Designing a nanobody against the bacterial transcription negative regulator ChrR

ChrR sequence: MMQPIVLRDLKAMAADSELAWEPFRSGIDIFRLYPAEPNEAAAALLRYQPGASVPYHRHTGFEHILVLSGSQTDDNGTYTAGTLVVNPPGTRHTVKSLDGCIVLAIWAKPVQIEE

Starting nanobody, numbered sequentially along the chain: QVQLVETGGGLVQPGGSLRLSCTASGFTFYKYDMNWVRQAPGKGLEWLSGISNDGFELYYADSVKGRFTISRDNAKNTLYLQMNSLQPDDTAVYFCAKDADTNSRGFRDLRAFDYWGQGTQVTVSS

Folding the sequences together gives this model.
Amino acid sequence: MMQPIVLRDLKAMAADSELAWEPFRSGIDIFRLYPAEPNEAAAALLRYQPGASVPYHRHTGFEHILVLSGSQTDDNGTYTAGTLVVNPPGTRHTVKSLDGCIVLAIWAKPVQIEE
Amino acid sequence: QVQLVETGGGLVQPGGSLRLSCTASGFTFYKYDMNWVRQAPGKGLEWLSGISNDGFELYYADSVKGRFTISRDNAKNTLYLQMNSLQPDDTAVYFCAKDADTNSRGFRDLRAFDYWGQGTQVTVSS
């Protein structure tokens, strides 16, 4: 049985140079908060390099994005640290980060890439 | 030795459903993006769908979007394709294919796939 996970001072943790980031996609690294299982909920930190983007995609479940540092831009605006974006099922956008960012992402379901 | 083995094909009537499985061995399955491709009689290869290594990014060709659902079970080293609303045009040999690189996101580009299964026949007829 997995034990509760407590991540104190998440912004400081995300800035720690010793965090074990893994590649997620071009220009974006991931640190998973717990082992990811397909078709189950997932939670991770994502680190965008300057100029990194995610192609146009549809959310098949709720996606929660909390910006921890830097900024992230989608079709509806630019979001800076402290902003929580909630993307309901059926919504679509392209996401980019001009200057880079670190976000907490929580997905109920996978996204469908529509580019 | 990398092996991909498709199962679940067969004969089905129009409007019917099938679920294909592809069991993988010989490589670290959860590190690689996976794909389904089909070849109808007398036709070239058609890419149908792809899924990222962690299962969180799903890709579909327009011809199957809404009717087919790709999924994977990384604990069982198995890739799936649920096919609904099958029509005679879906008659083909269906292959699973492994992306050659980790995290490449090279979906749709058949040249990016280094290993293919031997295929399973799906026949949709009245």
């Amino acid at each position: 049985m997995m034990q509760p996970i407590v991540l104190r001072d998440l912004k400081a943790m995300a800035a720690d140079s010793e965090l074990a980031w893994e590649p997620f996609r071009s220009g974006i690294d991931i640190f998973r908060l717990y082992p990811a299982e397909p078709n189950e909920a997932a939670a991770a930190l994502l680190r965008y390099q300057p100029g990194a983007s995610v192609p146009y995609h549809r959310h098949t479940g709720f996606e929660h994005i909390l910006v921890l540092s830097g900024s992230q831009t989608d079709d509806n605006g630019t979001y800076t640290a402290g902003t929580l974006v909630v993307n309901p099922p059926g919504t679509r956008h392209t996401v980019k980060s001009l200057d880079g960012c670190i976000v907490l992402a929580i997905w109920a379901k996978p996204v469908q890439i529509e580019e | 030795q990398v092996q991909l083995v498709e199962t679940g094909g067969g004969l089905v009537q129009p409007g019917g459903s099938l679920r294909l499985s592809c069991t993988a061995s010989g490589f670290t399955f959860y590190k690689y993006d996976m794909n389904w491709v089909r070849q109808a009689p007398g036709k070239g290869l058609e890419w149908l769908s792809g899924i990222s290594n962690d299962g969180f990014e799903l890709y579909y060709a327009d011809s199957v979007k809404g009717r087919f659902t790709i999924s994977r079970d990384n604990a069982k080293n198995t890739l799936y394709l649920q096919m609904n609303s099958l029509q005679p045009d879906d008659t083909a040999v269906y292959f699973c294919a492994k992306d050659a690189d980790t995290n490449s996101r090279g979906f749709r580009d058949l040249r990016a796939f280094d290993y293919w299964g031997q295929g399973t026949q799906v026949t949709v007829s009245s």

All structures here are computer models, and the binding outcomes drawn from them are predictions, not measurements.

1. Problem: In the nanobody's CDR3, Asp99 changes to Asn and Gly106 to Arg. Neither original residue steadily touches ChrR. Does this matter? Solution: The pair is predicted to be advantageous, and this design becomes the template for further mutations. The new residues make no steady contact either, so contacts do not explain the gain.

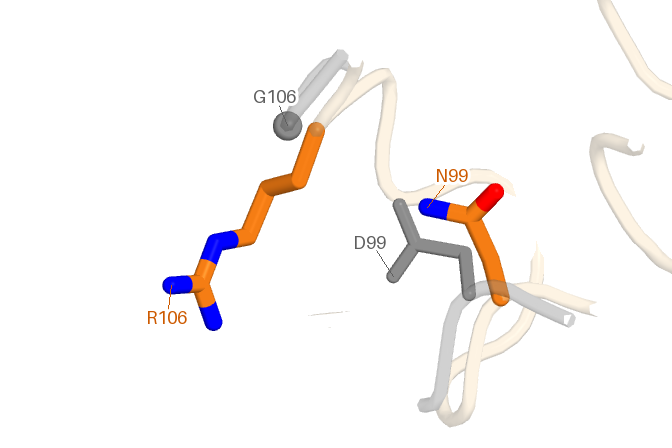
Asp99 to Asn and Gly106 to Arg, with old side chains gray and new ones orange; target residues, otherwise blue, are too distant to appear. Throughout, dashed lines are the polar contacts of just the one model drawn; some don't hold up in repeat predictions, and the text doesn't count them.

2. Problem: In CDR2, Asp54 becomes Lys and Phe56 becomes Pro. Asp54 forms a salt bridge with target Arg32; Phe56 rests against target Ala36, Ala42 and Pro110 and hydrogen-bonds to Val111, backbone to backbone. What follows? Solution: The mutations are predicted to weaken binding greatly, and the template stays. No reliable binding arrangement emerges. Lysine probably repels Arg32, and proline cannot donate a backbone hydrogen bond.

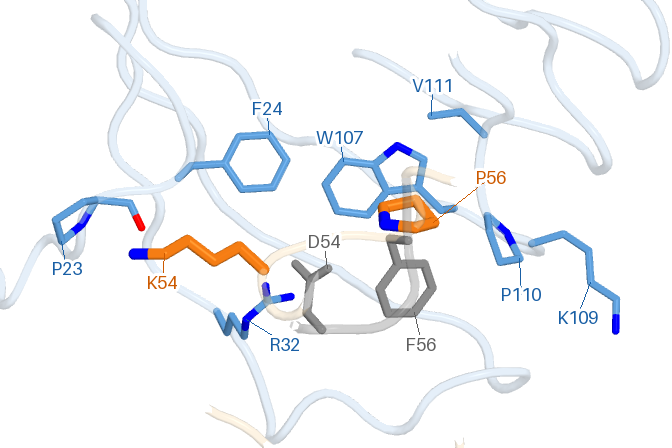
Asp54 to Lys and Phe56 to Pro, overlaid on the template's pose near target Arg32, Pro110 and Val111.

3. Problem: CDR2 receives Glu57 to Leu and Tyr59 to Thr. Both original residues lie against target Ile113, and Glu57 forms a salt bridge with target Arg25. How does the design fare? Solution: Predicted to be severely damaging, the pair is dropped. The nanobody cannot be placed confidently, plausibly because a charge pair and an aromatic surface disappear together.

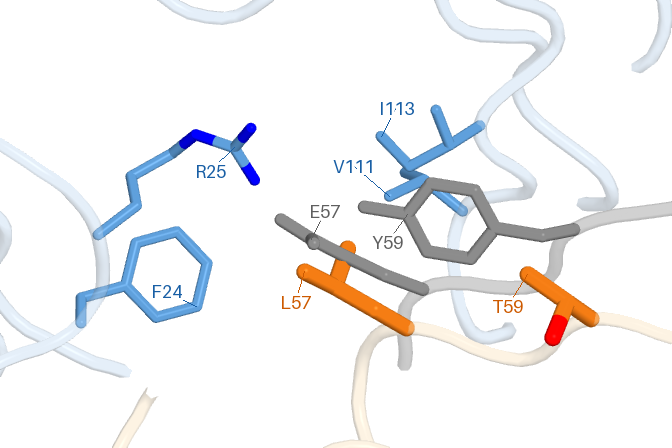
Glu57 to Leu and Tyr59 to Thr beside target Arg25 and Ile113.

4. Problem: In CDR3, Asn103 hydrogen-bonds to the backbone of target Pro23 and Phe24. Arg105 also bonds to Phe24's backbone, close to the target's like-charged Arg25. What do Asn103 to Ser and Arg105 to Ile do? Solution: They are predicted to weaken binding sharply and are discarded. The complex becomes uncertain; lost hydrogen bonding may outweigh any relief from repulsion.

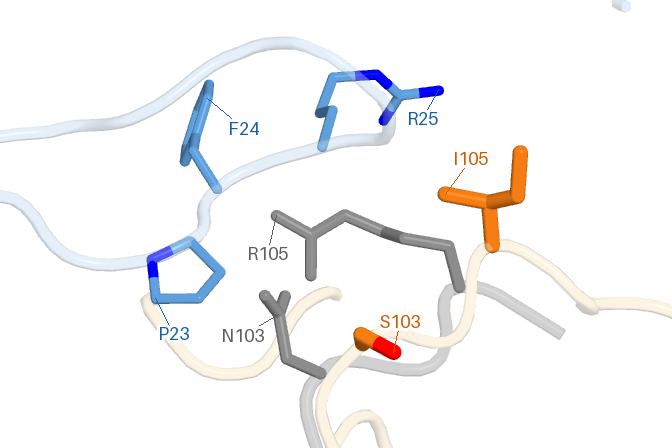
Asn103 to Ser and Arg105 to Ile near target Pro23, Phe24 and Arg25.

5. Problem: Asp33 in CDR1 and Asn53 in CDR2, both without lasting target contacts, change to Ser. What happens? Solution: This round is predicted to strengthen binding and supplies the new template. Neither serine steadily touches ChrR, but binder Phe56 now meets target Trp107, and binder Arg105 leans against target Arg25, suggesting an indirect adjustment of the loops.

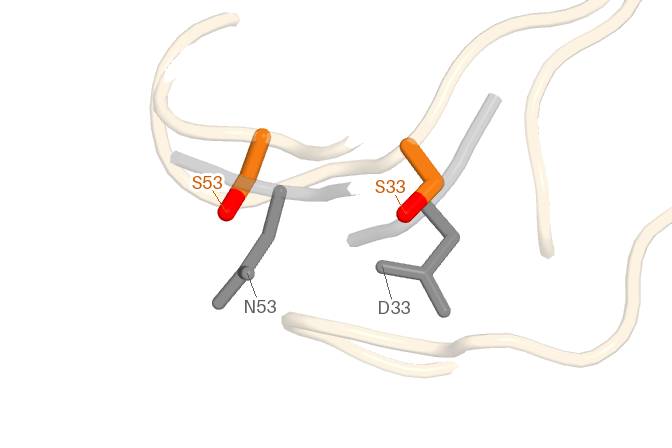
Asp33 to Ser and Asn53 to Ser, with no target residue near enough to draw.

6. Problem: Tyr59 in CDR2 becomes Asn, and Arg108 in CDR3 becomes Gln. Here Tyr59 touches target Ile113 and hydrogen-bonds to Arg25, while Arg108 forms a salt bridge with target Glu115. What is the effect? Solution: The pair is predicted to be highly damaging and is not kept. No dependable pose results, perhaps through losing aromatic packing, the salt bridge, or both.

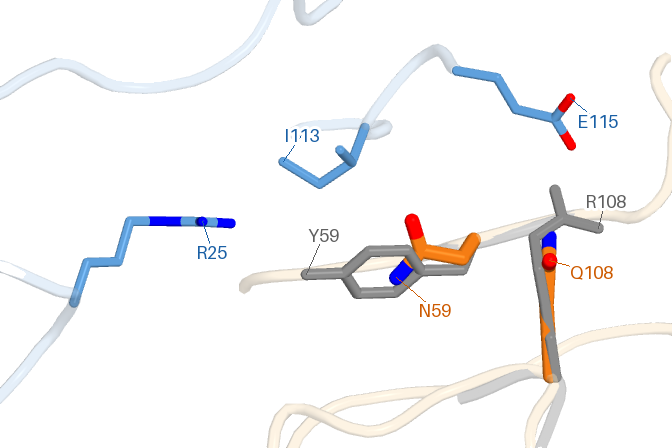
Tyr59 to Asn and Arg108 to Gln, overlaid on the template's pose near target Arg25, Ile113 and Glu115.

7. Problem: What comes of Ser52 to Thr in CDR2 and Arg111 to Lys in CDR3, where neither original residue holds a target contact? Solution: These conservative mutations are predicted to be advantageous and join the template. Their side chains also lack steady contacts, leaving the benefit unexplained.

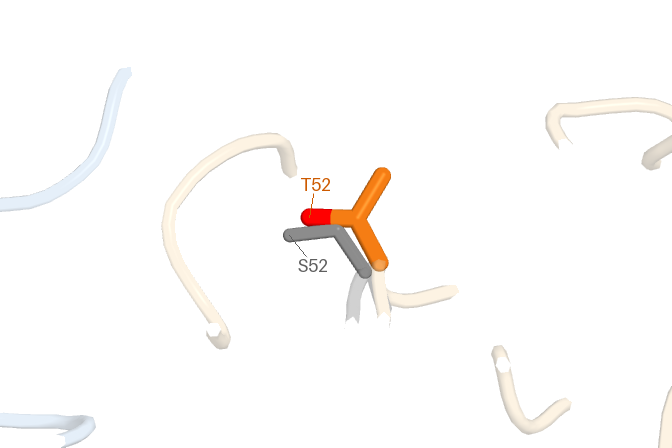
Ser52 to Thr, with no target residue close enough to show.

8. Problem: Binder Phe56, now against target Ala42, Trp107 and Lys109, becomes Trp. Binder Asn103, now without steady contacts, becomes Gly. How does binding respond? Solution: The pair is predicted to weaken it, so the template stands. Trp56 additionally reaches target Glu40, Ala41, Ala108 and Pro110, but binder Asp54 stops packing against target Arg32. The larger ring may shift CDR2, or glycine may loosen CDR3.

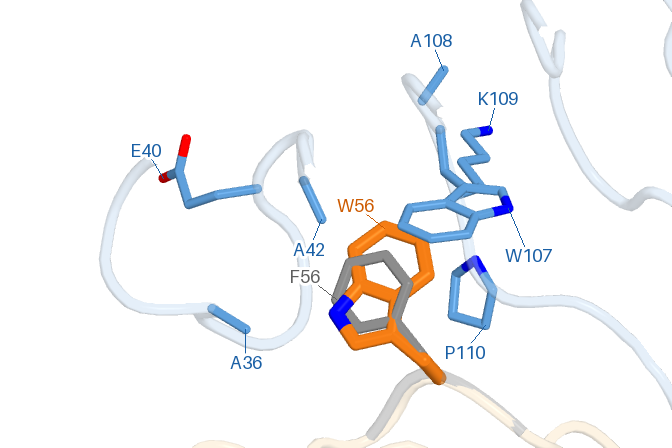
Phe56 to Trp among target Glu40, Ala42, Trp107 and Lys109.

9. Problem: In CDR2, Gly55 grazes target Pro38 and Pro110, while Leu58 covers Pro110 and pairs its backbone with target Val111 and Ile113. What about Gly55 to Ala with Leu58 to Asp? Solution: The combination is predicted to be very damaging and is set aside. Its placement is unresolved. Aspartate probably suits the nonpolar proline poorly, and alanine may strain the turn.

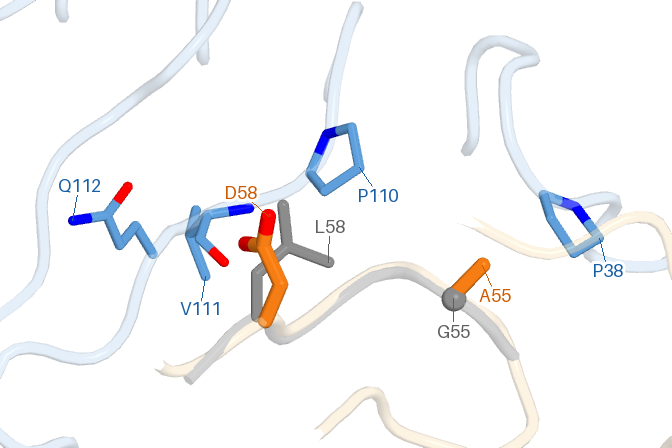
Gly55 to Ala and Leu58 to Asp, overlaid on the template's pose near target Pro38, Pro110 and Val111.

10. Problem: Binder Glu57, which meets target Arg25 and Ile113, becomes Asp. Binder Arg105, which meets target Phe24 and Arg25, becomes Lys. What results? Solution: Although both charges are preserved, the mutations are predicted to weaken binding greatly and are rejected. No trustworthy complex emerges, suggesting that reach or shape matters at one or both positions.

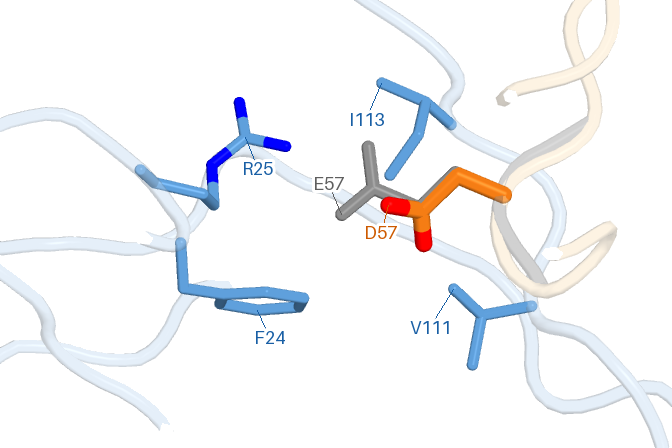
Glu57 to Asp, overlaid on the template's pose beside target Arg25 and Ile113.

11. Problem: Binder Asp54, paired with target Arg32, becomes Met, and binder Arg105, bonded to target Phe24, becomes Tyr. How does this compare with the template? Solution: The round is predicted to be severely damaging, and neither mutation stays. The pose is uncertain; methionine cannot keep the salt bridge, and tyrosine may miss the backbone bond.

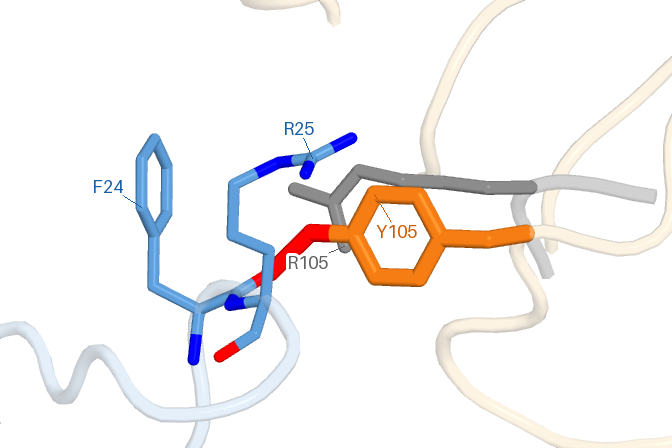
Arg105 to Tyr beside target Phe24 and Arg25.

12. Problem: Binder Phe56, against target Ala42, Trp107 and Lys109, becomes Tyr, while binder Arg105, bonded to target Phe24, becomes Leu. What is expected? Solution: The pair is predicted to weaken binding markedly and is dropped. Tyr56 adds hydrogen bonds to the backbone of target Glu40, Ala42, Trp107 and Ala108. Leu105 still touches target Arg25 but loses the Phe24 bond, and framework Arg72 loses its backbone hydrogen bond to target Asn39. These losses may outweigh the gains.

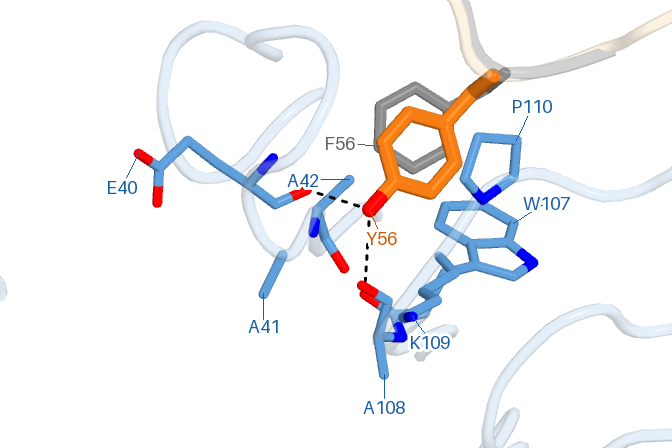
Phe56 to Tyr among target Glu40, Ala42, Trp107 and Ala108.

13. Problem: Binder Thr52, without steady contacts, reverts to Ser, and Phe56, beside target Ala42, Trp107 and Lys109, becomes Trp. What happens? Solution: This is predicted to be damaging, leaving the template unchanged. Trp56 spreads as in round 8, while binder Arg72 loses its bond to target Asn39. Either added bulk or the reversion could be responsible.

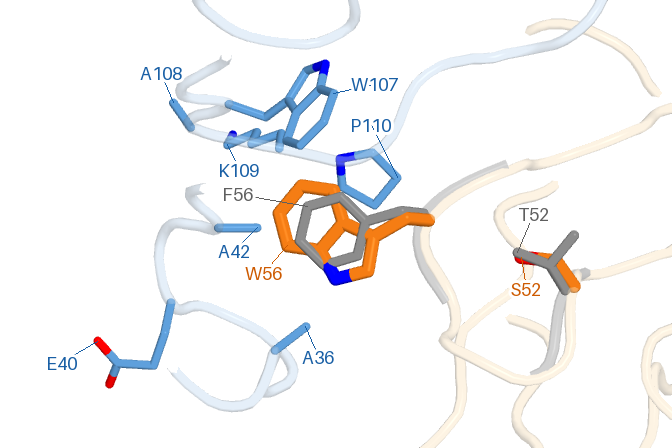
Phe56 to Trp and Thr52 to Ser, with target Ala42, Trp107 and Pro110.

14. Problem: Binder Leu58 contacts target Pro110, Val111 and Ile113, and binder Arg105 contacts target Phe24 and Arg25. How do Leu58 to Ile and Arg105 to Phe fare? Solution: They are predicted to be highly damaging and are not adopted. No convincing arrangement appears. Isoleucine's branching may alter packing, and phenylalanine's ring cannot replace arginine's hydrogen bond.

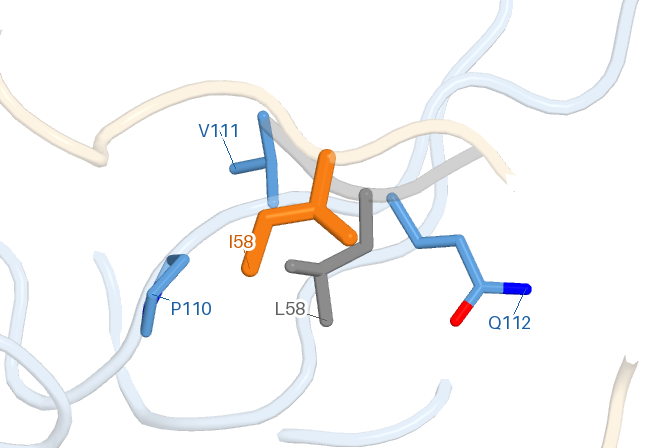
Leu58 to Ile near target Pro110, Val111 and Gln112.

15. Problem: Tyr30 in CDR1, lacking steady contacts, becomes Ser, while Phe56, against target Ala42, Trp107 and Lys109, becomes Trp. What follows? Solution: The template is retained, as the pair is predicted to weaken binding. Trp56 touches more of ChrR, but binder Arg72 loses its bond to target Asn39, possibly reflecting a shifted fit.

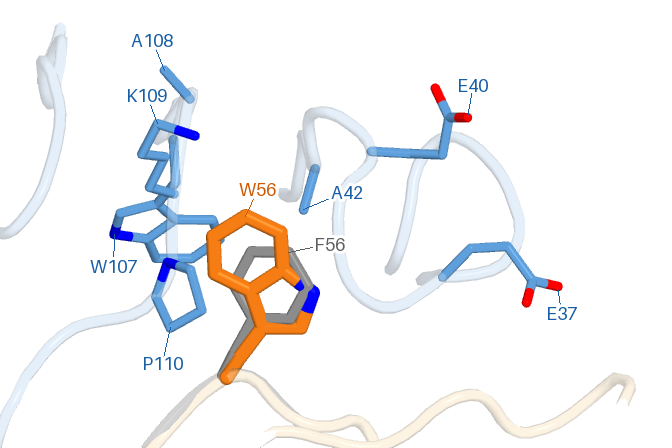
Phe56 to Trp near target Glu37, Ala42 and Trp107.

16. Problem: Binder Tyr59, lying on target Ile113, becomes Met, and binder Arg105, touching target Phe24 and Arg25, becomes Asn. What is the outcome? Solution: Predicted to weaken binding steeply, both mutations are discarded. The pose is unreliable. Methionine lacks the flat ring, and asparagine may be too short to reach Phe24.

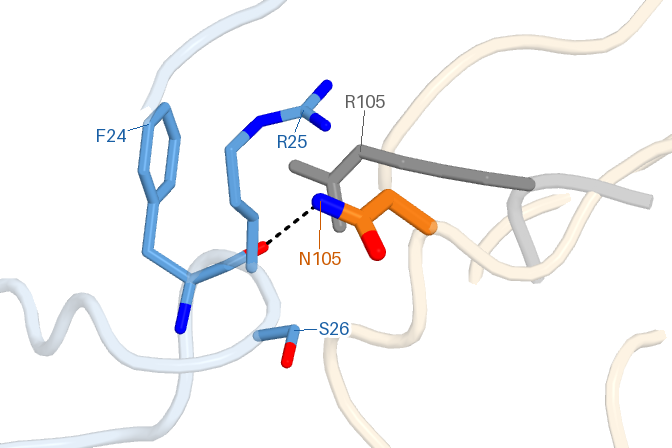
Arg105 to Asn beside target Phe24, Arg25 and Ser26.

17. Problem: Binder Phe56, seated against target Ala42, Trp107 and Lys109, becomes Trp. Phe107 in CDR3, without steady contacts, becomes His. How does the design respond? Solution: The pair is predicted to be severely damaging and is left out. Trp56 packs more broadly and bonds to target Glu37's backbone, but binder Asp54 loses packing with target Arg32, and binder Arg72 its bond to target Asn39. Histidine may add to the cost by unsettling CDR3.

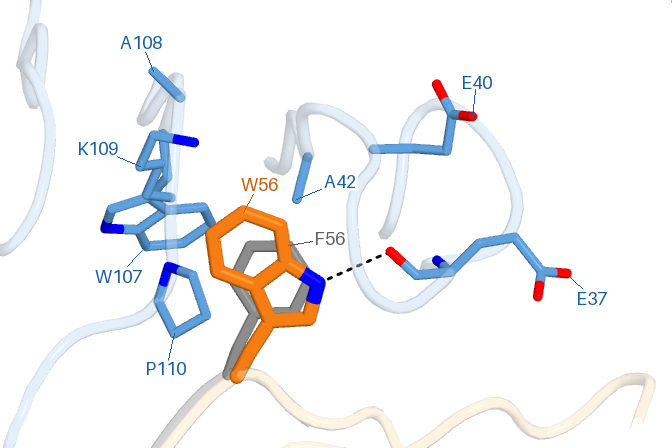
Phe56 to Trp among target Glu37, Glu40, Ala42 and Trp107.

18. Problem: Binder Ser53, with no lasting contact, becomes Gly, and Phe56, next to target Ala42, Trp107 and Lys109, becomes Trp. What changes? Solution: The mutations are predicted to weaken binding, and the template holds. Trp56 keeps its backbone bond to target Val111 but packs only against Ala42 and Trp107, and binder Arg72 loses its bond to target Asn39. Tryptophan's poor showing with every partner suggests an awkward fit, though it is never tested alone.

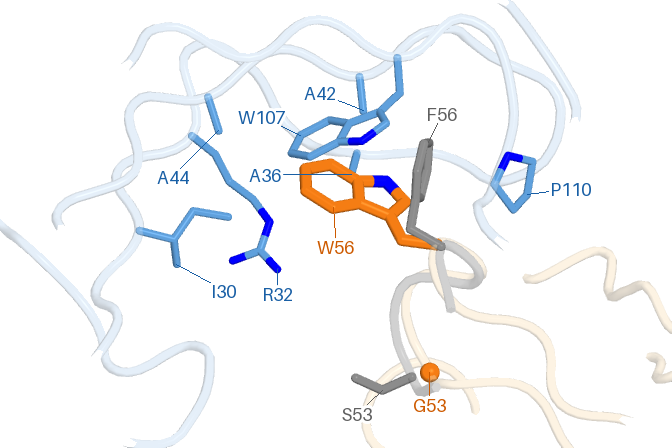
Phe56 to Trp and Ser53 to Gly, with target Arg32, Ala42 and Trp107.

The best design is the template from round 7, predicted to bind far better than the start. It carries Asp33 to Ser, Ser52 to Thr, Asn53 to Ser, Asp99 to Asn, Gly106 to Arg and Arg111 to Lys.

Final sequence: QVQLVETGGGLVQPGGSLRLSCTASGFTFYKYSMNWVRQAPGKGLEWLSGITSDGFELYYADSVKGRFTISRDNAKNTLYLQMNSLQPDDTAVYFCAKNADTNSRRFRDLKAFDYWGQGTQVTVSS

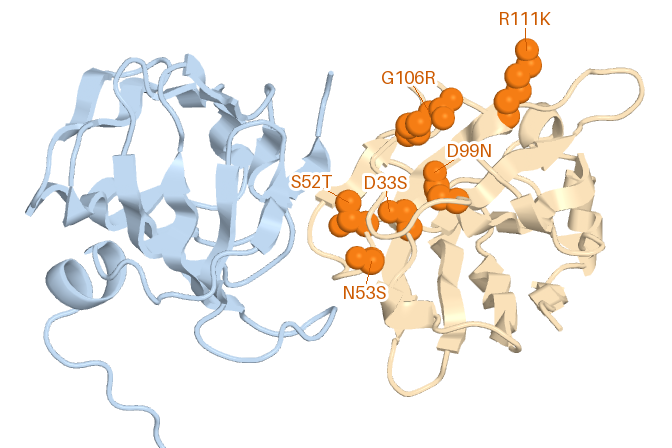
The whole final complex, with ChrR pale blue, the nanobody pale orange and side chains that differ from the start as orange spheres.

The predictions favor an interface carried by CDR2, whose backbone at positions 56 and 58 pairs with the target strand containing Val111 and Ile113. They favor acidic Asp54 and Glu57 facing target Arg32 and Arg25, Phe56 against target Ala42 and Trp107, nonpolar Leu58 on target Pro110, and aromatic Tyr59 on target Ile113. In CDR3, Arg105 supplies a long hydrogen-bond donor for target Phe24's backbone despite the nearby positive charge. Framework Tyr60 adds support at target Gln112, as do Arg72 and Asn74 around target Pro38.

The models discourage removing those charges, shortening the contacting side chains or enlarging the ring at position 56, even when that adds contacts. Because the mutations come in pairs, each individual preference remains an inference. Every predicted gain comes from keeping the contact residues and changing loop positions that do not steadily touch ChrR.